Target, a cyanobacterial gamma-glutamylcyclotransferase AIG2-like domain-containing protein (possibly a single domain of it): MFKVFVYGTLKPGEVNYQRYCEGRIVKEEQAIAWGRLFLLPMGYPGLTVGTNRIEGYVLHFQDSHLLNQLDQLEGYHPDSPLEDNRYLRQLMPVFRPTGEPLGDALVYVMSVEKIEGYGGVELLNGSWSPVSD

Starting design, a 92-residue minibinder: MTKEEKIELFDKGAKAAYEILKLAVENGLKKKAVLIAFKAAQHLLVEKLAGDDKELIEKLLERLDENERKMKKEAKKIEKERKKKEGGEEKR

Here is the predicted structure of the unmutated complex.
């Protein structure tokens, strides 16, 4: 059983959830993590270290093939130099919106250096949503 | 700057960004690109003007959300009218 914390295009109702996760998720639940969230010029977000409340979901799934597809989507290549990765996958503690612990979940994060290189702008409310329709 | 002056400067900056990006849509920039740029510009203004003043952040984010709804409507309208001129859905 895998747990992934999602805060961008993989959230339920978003485009990549439909494309990659539909029909493959055992359980999904609202959740938070502590960090700093940025809007990138490409329209999707980046998450890095910090102490702000970041809103998202924990997705539970069993299929390691889905995890490999998510790695490809997010540009995570563990055998490549760090700078060649778009996102990095790591474990982070996650919580219910009430603050109750949910344990550790996999999360796709982005280095401060890469966020700054893109010209990311911080989302101070810790919440991302798409700008289209 | 006082809180009131910061709010006024946010409104002026957001208005300027709105008008520039409205012109960009009129000249063919896609709605999605314009909405991303507008959201980014406004969040930068919130960060620079409010810092870590939680009350001011919340107030400016409310104004930001309203401005985004207005831009979304306007950009959608402009794109639709542009498609009509290009011989799109209704015409000729």
């Amino acid at each position: 059983m895998f747990k992934v914390f999602v805060y961008g295009t993989l959230k339920p109702g978003e485009v990549n959830y439909q494309r990659y996760c539909e029909g493959r998720i055992v359980k999904e639940e609202q959740a938070i993590a502590w960090g700093r969230l940025f809007l990138l010029p490409m329209g999707y977000p980046g998450l890095t270290v910090g102490t702000n409340r970041i809103e998202g979901y924990v997705l539970h799934f069993q299929d390691s093939h889905l995890l490999n597809q998510l790695d490809q989507l997010e540009g995570y290549h563990p055998d490549s130099p760090l700078e060649d990765n778009r996102y990095l996958r790591q474990l982070m503690p996650v919580f219910r919106p009430t603050g109750e612990p949910l344990g550790d979940a996999l999360v796709y994060v982005m280095s401060v250096e890469k966020i700054e290189g893109y010209g990311g702008v911080e989302l101070l409310n810790g919440s991302w949503s798409p700008v289209s329709d | 700057m006082t809180k009131e002056e910061k709010i006024e400067l946010f409104d002026k900056g957001a208005k300027a960004a709105y008008e520039i990006l409205k012109l960009a849509v009129e000249n063919g920039l896609k709605k999605k690109a314009v909405l991303i740029a507008f959201k980014a510009a406004q969040h930068l203004l919130v960060e620079k003007l409010a810092g870590d003043d939680k009350e001011l952040i919340e107030k400016l984010l409310e104004r930001l959300d309203e401005n985004e709804r207005k831009m979304k409507k306007e950009a959608k309208k402009i794109e639709k009218e542009r498609k009509k001129k290009e011989g799109g859905e209704e015409k000729r």

The site on the target comprised the strand residues R36, L39, L40 and G43, together with the loop residues P41, M42, G119 to N125 and W128 to D133. It mixed nonpolar side chains with a few charged ones, and its loops offered backbone groups for hydrogen bonding. The starting design could not be placed on the target with confidence.

All structures and binding outcomes here are computed predictions, with no affinity measurements behind them. Every mutation was in the binder and was made on the current lead, which at first was the starting design.

## Design 1: H43Q

H43Q, in binder helix 2, was predicted to diminish binding. Glutamine kept the hydrogen-bonding capacity of histidine while giving up its ring. Neither version had a reliable placement on the target, so no contact could explain the difference, and the starting design remained the lead.

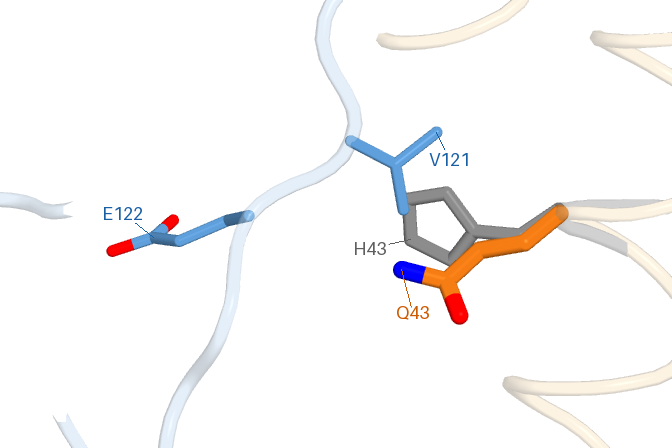
H43Q near target V121 and E122, with the old binder overlaid on the new pose, the old side chain in gray, the new one in orange and target residues in blue. Throughout, dashed lines are the polar contacts of just the one model drawn; only those that persist from model to model count as bonds in the text.

## Design 2: K31R/H43R/E47Q

Predicted affinity was lower for K31R/H43R/E47Q. These helix 2 mutations added two arginines and removed an acid, making the binder more positive. The binding mode stayed uncertain, and the loss could not be assigned to any one of the three. None was kept.

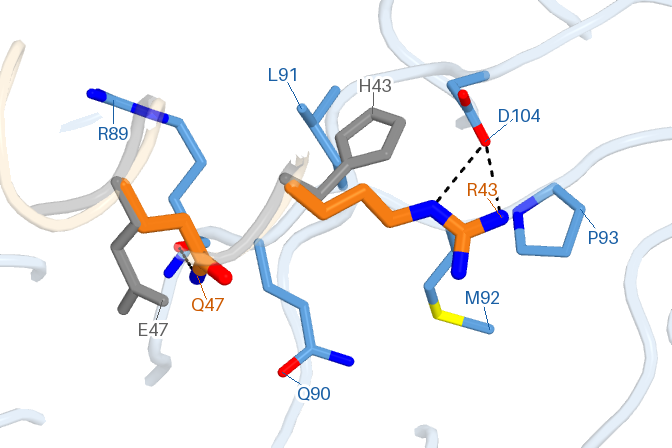
H43R and E47Q with target R89 to P93 and D104, the old binder overlaid on the new pose.

## Design 3: E47M

E47M was computed to be unfavorable. It replaced a negative charge on helix 2 with a flexible, nonpolar side chain. Methionine can adapt to many surfaces, but the model still gave no dependable complex in which to examine it, and the mutation was dropped.

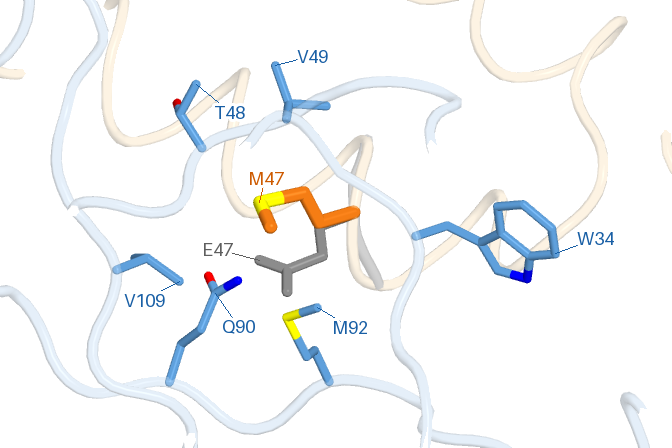
E47M with target W34, T48, V49, Q90, M92 and V109, the old binder overlaid on the new pose.

## Design 4: H43L

H43L was predicted to be deleterious. Leucine suits a helix and made this spot on helix 2 more hydrophobic, yet the binder's position remained unresolved. Polar, charged and nonpolar replacements had now been tried without improvement, the charged one alongside other mutations, and H43 stayed.

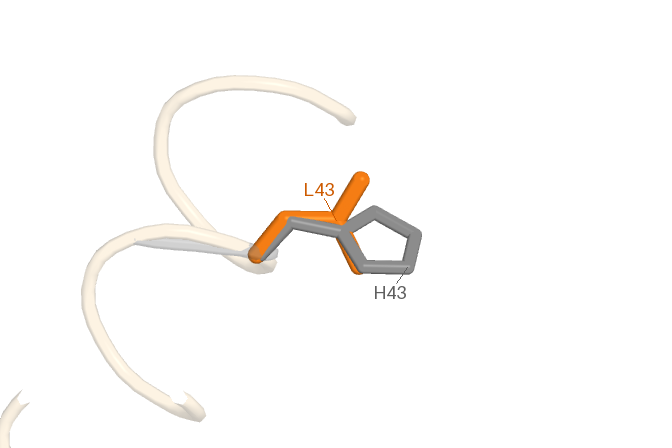
H43L with the old binder overlaid on the new pose and no target residue near enough to draw.

## Design 5: E47Y

With E47Y, predicted affinity fell below that of the starting design. Tyrosine offered an aromatic face and a hydroxyl in place of the acid on helix 2, but no trustworthy interface emerged to interpret. As with methionine, removing the charge and adding nonpolar surface was not enough, and the lead was unchanged.

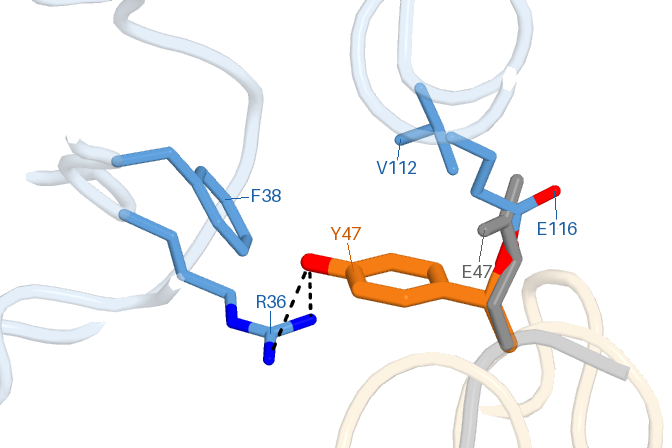
E47Y with target R36, F38, V112 and E116, the old binder overlaid on the new pose.

## Design 6: T2S/K39R/E47K

T2S/K39R/E47K was predicted to boost binding greatly. For the first time the binder took up a well-defined position, with helix 2 against the target. Binder R39 lay against target L39 and V131 and hydrogen-bonded to the backbone of target S129. Arginine suits such a spot because its hydrocarbon stem can cover nonpolar side chains while its tip donates hydrogen bonds.

Binder K47, also on helix 2, formed a salt bridge with target E122, where the original glutamate would presumably have been repelled. It also came close to the like charge of target R36. Binder S2, in a loop at the start of the chain, made no consistent contact. The contacts pointed to the two helix 2 mutations, although this design could not apportion the gain. All three were carried into the new lead.

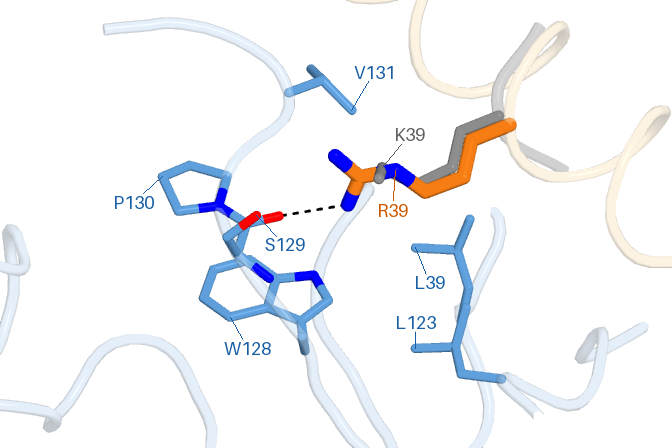
K39R with target L39, L123 and W128 to V131.

## Design 7: L44K

L44K was predicted to be beneficial. This helix 2 position rested against target V121 both before and after the mutation. Lysine's methylene chain can stand in for part of a leucine while its charged end reaches solvent, which may be why the contact survived. The unchanged contact did not explain the gain itself. This design became the current lead.

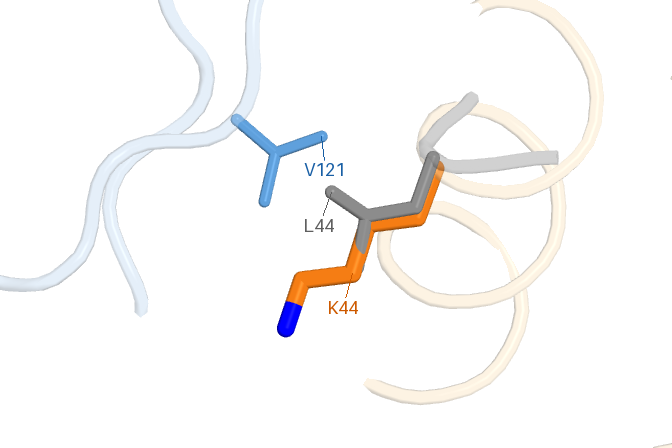
L44K beside target V121.

## Design 8: K47Y

K47Y was predicted to be severely damaging. In the current lead, K47 on helix 2 lay against target L124; with tyrosine, the binder no longer had a credible pose. A rigid ring may have fitted poorly where a slender chain had been, and it could not pair by charge with target E122 as lysine had in design 6. K47 was retained.

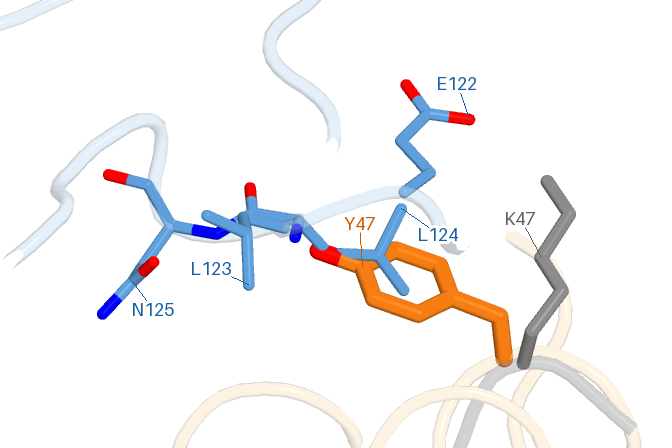
K47Y with target E122 to N125, the variant overlaid on the earlier design's pose.

## Design 9: K32G/L35Q/K47R

The helix 2 combination K32G/L35Q/K47R was computed to be unfavorable. Binder K32 had only grazed target V131 and S132, whereas G32 made a backbone hydrogen bond to target D133. Binder Q35 kept the contact that L35 had made with target V131. Binder R47 stayed against target L124 and formed a salt bridge with target E122. Elsewhere, binder K31 gained a hydrogen bond to the backbone of target D133 and binder V46 reached target L124, but binder R39 lost touch with target V131.

The added polar contacts therefore did not yield a better design. Glycine may have weakened the helix, and a polar glutamine plus the shift at R39 may have left target V131 less well covered. No single mutation could be blamed, and all three were set aside.

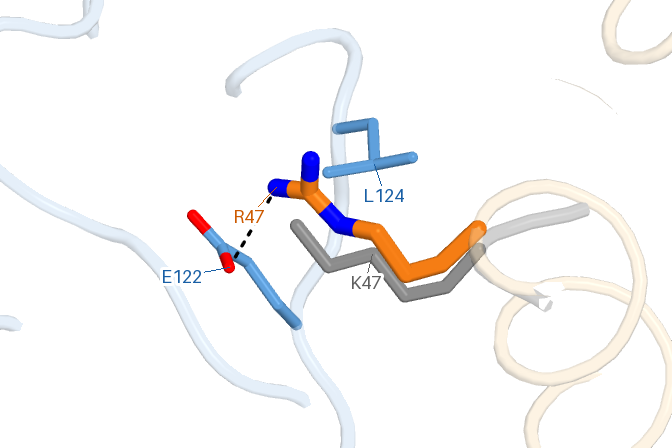
K47R with target E122 and L124.

## Design 10: A40N

Predicted affinity was far lower with A40N. Binder A40, on helix 2, had sat against target V121, and with asparagine the model lost its settled placement. Asparagine holds a polar amide close to the backbone and is a poor helix former. Burying that amide beside nonpolar target residues was probably costly. The lead kept its alanine.

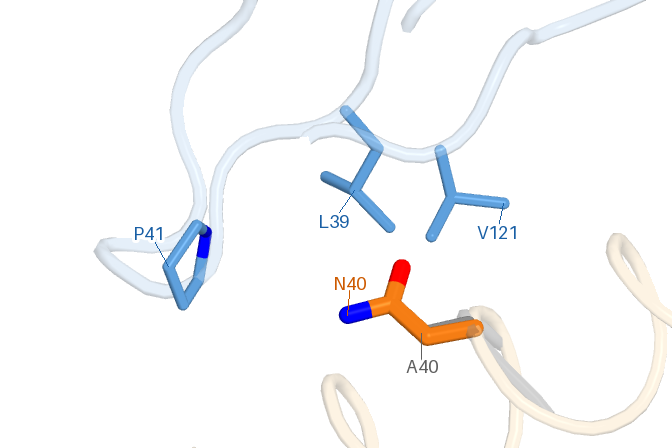
A40N with target L39, P41 and V121, the variant overlaid on the earlier design's pose.

## Design 11: A40M

A40M was predicted to be advantageous. Where alanine had reached only target V121, methionine kept that contact and extended from helix 2 to target L39, L40 and P41. Its long, flexible side chain appeared to fill a hydrophobic space that alanine had left open. Taken with the asparagine result, this suggested that extra size helped here when it was nonpolar. M40 was carried into the new lead.

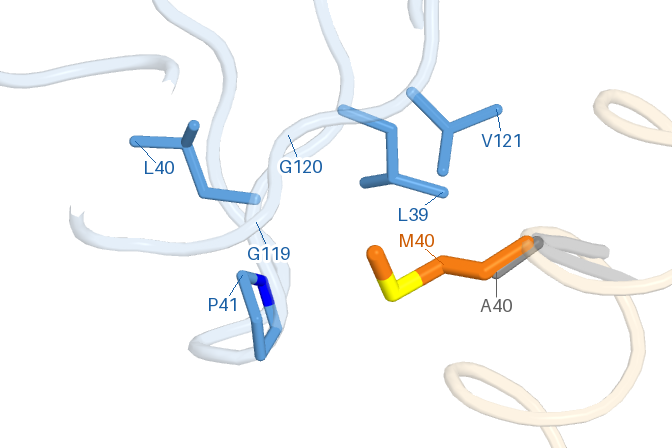
A40M with target L39 to P41 and G119 to V121.

## Design 12: K44L

K44L, which restored the original helix 2 residue, was predicted to be neutral. Both side chains touched target V121. The advantage of lysine in design 7 thus did not recur with M40 present, for reasons the contacts did not reveal. Either residue seemed able to supply the hydrocarbon surface this position needed. The lead kept K44.

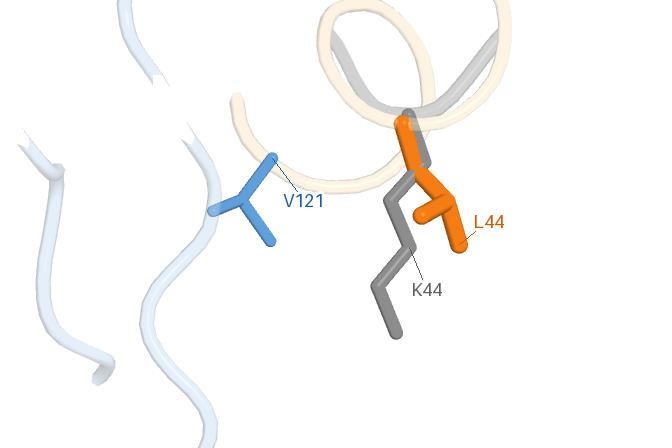
K44L beside target V121.

## Design 13: E68F

E68F, in binder helix 3, was predicted to diminish binding. Glutamate had only brushed target V131, while phenylalanine made a fuller contact with it. Pairing a ring with valine looked chemically reasonable, so the contacts did not account for the loss. Possibly much of the ring remained exposed at the rim of the interface, where a charged residue was better suited. E68 was retained.

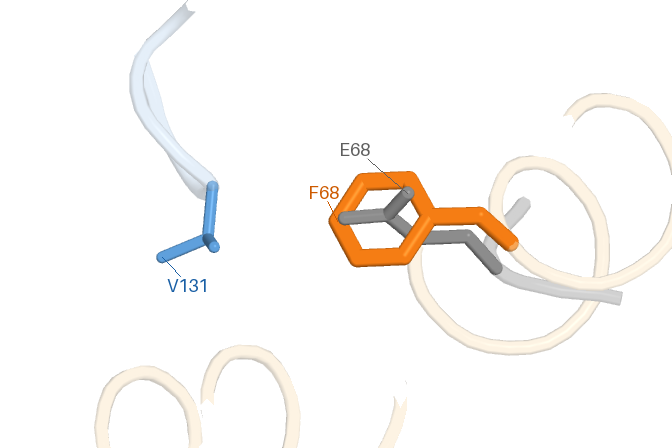
E68F beside target V131.

## Design 14: R69K

R69K was predicted to be tolerated, with essentially no change in binding. Neither residue at this helix 3 position engaged the target consistently. The exchange preserved both the positive charge and a good helix former, so a neutral result was reasonable. The current lead stood.

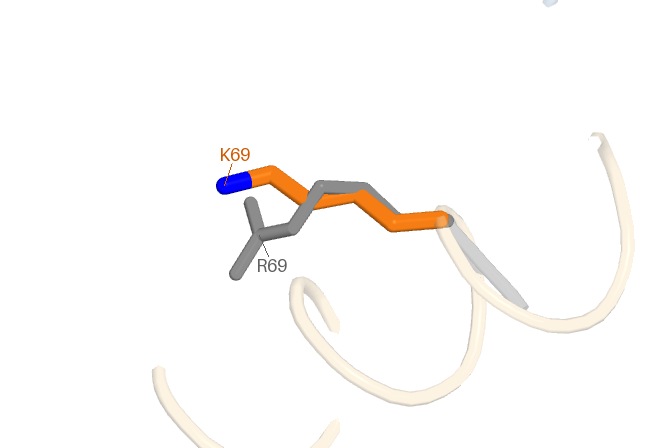
R69K, with no target residue near enough to draw.

## Design 15: R39K

R39K lowered predicted affinity. In the current lead, R39 on helix 2 contacted target L39 and V131 and hydrogen-bonded to the backbone of target S129 and P130. Lysine kept the nonpolar contacts but lost the hydrogen bonds.

Since the charge was unchanged, the likely difference was arginine's longer reach and broad guanidinium group, which can donate to neighboring backbone carbonyls at once. This reversal isolated one mutation from design 6 and supported a real contribution from R39 in the model. Arginine stayed.

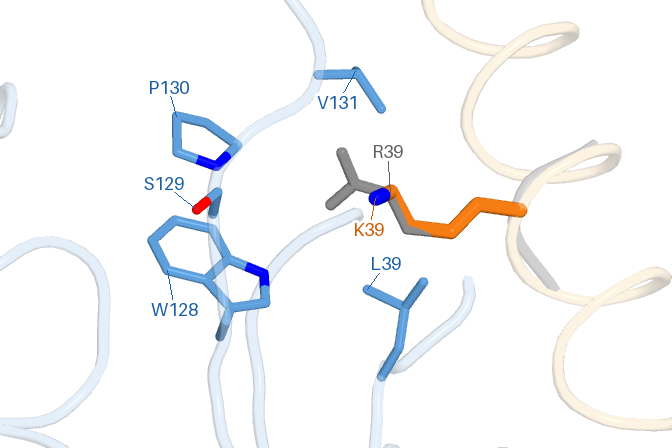
R39K with target L39 and W128 to V131.

## Design 16: I36L/R39Y/I57H

I36L/R39Y/I57H was computed to be highly unfavorable. On helix 2 of the lead, I36 had nestled against target P41, G43 and V131, and R39 had supplied its nonpolar contacts and backbone hydrogen bonds. On helix 3, I57 had touched target L124. The variant could not be positioned reliably.

Leucine changed the branching at position 36, tyrosine removed the guanidinium at 39, and histidine put a polar ring at a nonpolar contact at 57. Design 15 made the loss of arginine a plausible contributor, but the three effects could not be separated. None was adopted.

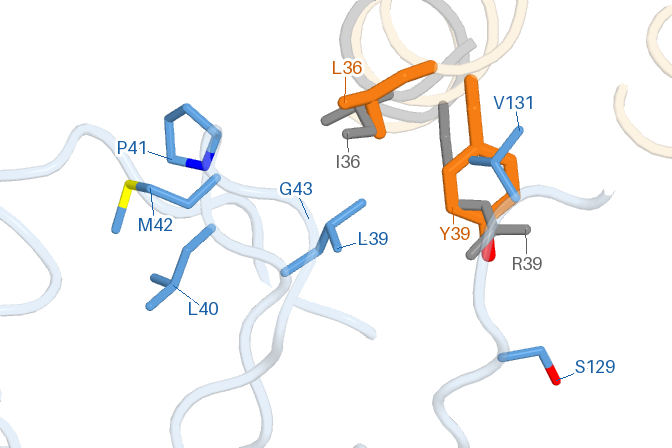
I36L and R39Y with target L39 to G43, S129 and V131.

## Design 17: K47H

K47H was predicted to be deleterious. In the current lead, K47 on helix 2 touched target L124 and formed a salt bridge with target E122, while lying near target R36. Histidine, shorter and mostly uncharged at neutral pH, kept only the contact with L124. Losing the salt bridge apparently outweighed any relief from the like charge of R36, and K47 was kept.

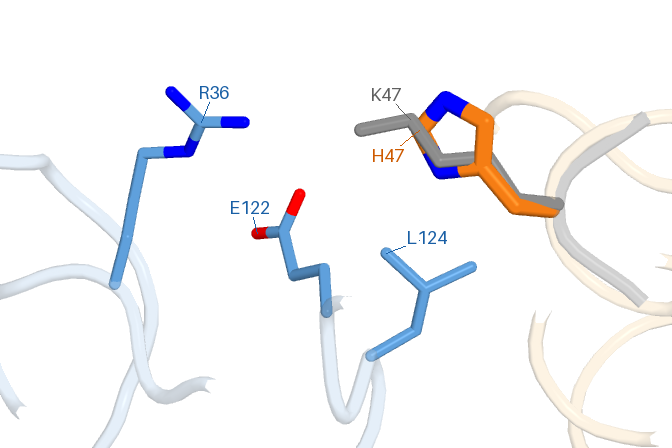
K47H with target R36, E122 and L124.

## The final design

The best design overall was design 11, which carried T2S/K39R/A40M/L44K/E47K. It had a confidently modelled interface and far higher predicted affinity than the starting design.

Final sequence: MSKEEKIELFDKGAKAAYEILKLAVENGLKKKAVLIAFRMAQHKLVKKLAGDDKELIEKLLERLDENERKMKKEAKKIEKERKKKEGGEEKR

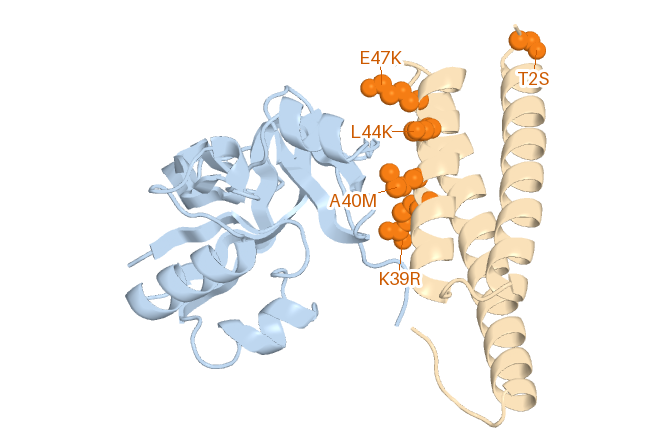
The whole final complex, with the target in pale blue, the binder in pale orange and the side chains that differ from the start as orange spheres.

## What the target wants from a binder

The predictions favored a helix that laid nonpolar surface across target L39 to P41, V121 and V131, with long basic side chains making polar contacts alongside. On binder helix 2, position 39 did best as arginine, which bonded to the backbone of target S129 and P130. Position 40 favored a long nonpolar residue, methionine. Position 47 favored lysine, which could pair with target E122 while lying against target L124; arginine there was tested only alongside other mutations. Position 44, against target V121, accepted either lysine or leucine once M40 was present.

The remaining contacts were largely nonpolar: binder L35 with target V131, binder I36 with target P41, G43 and V131, and binder H43 with target L123. From helix 3, binder I57 and L61 reached target L124 and N125. None was varied alone in a well-defined complex, so their exact requirements stayed open.

The predictions argued against shortening R39 to lysine, placing a short polar amide at 40, replacing the charge at 47 with a ring, or adding phenylalanine at the peripheral position 68. Extra contacts did not reliably raise predicted affinity, and the best-supported choices were side chains that matched their part of the target in both reach and polarity.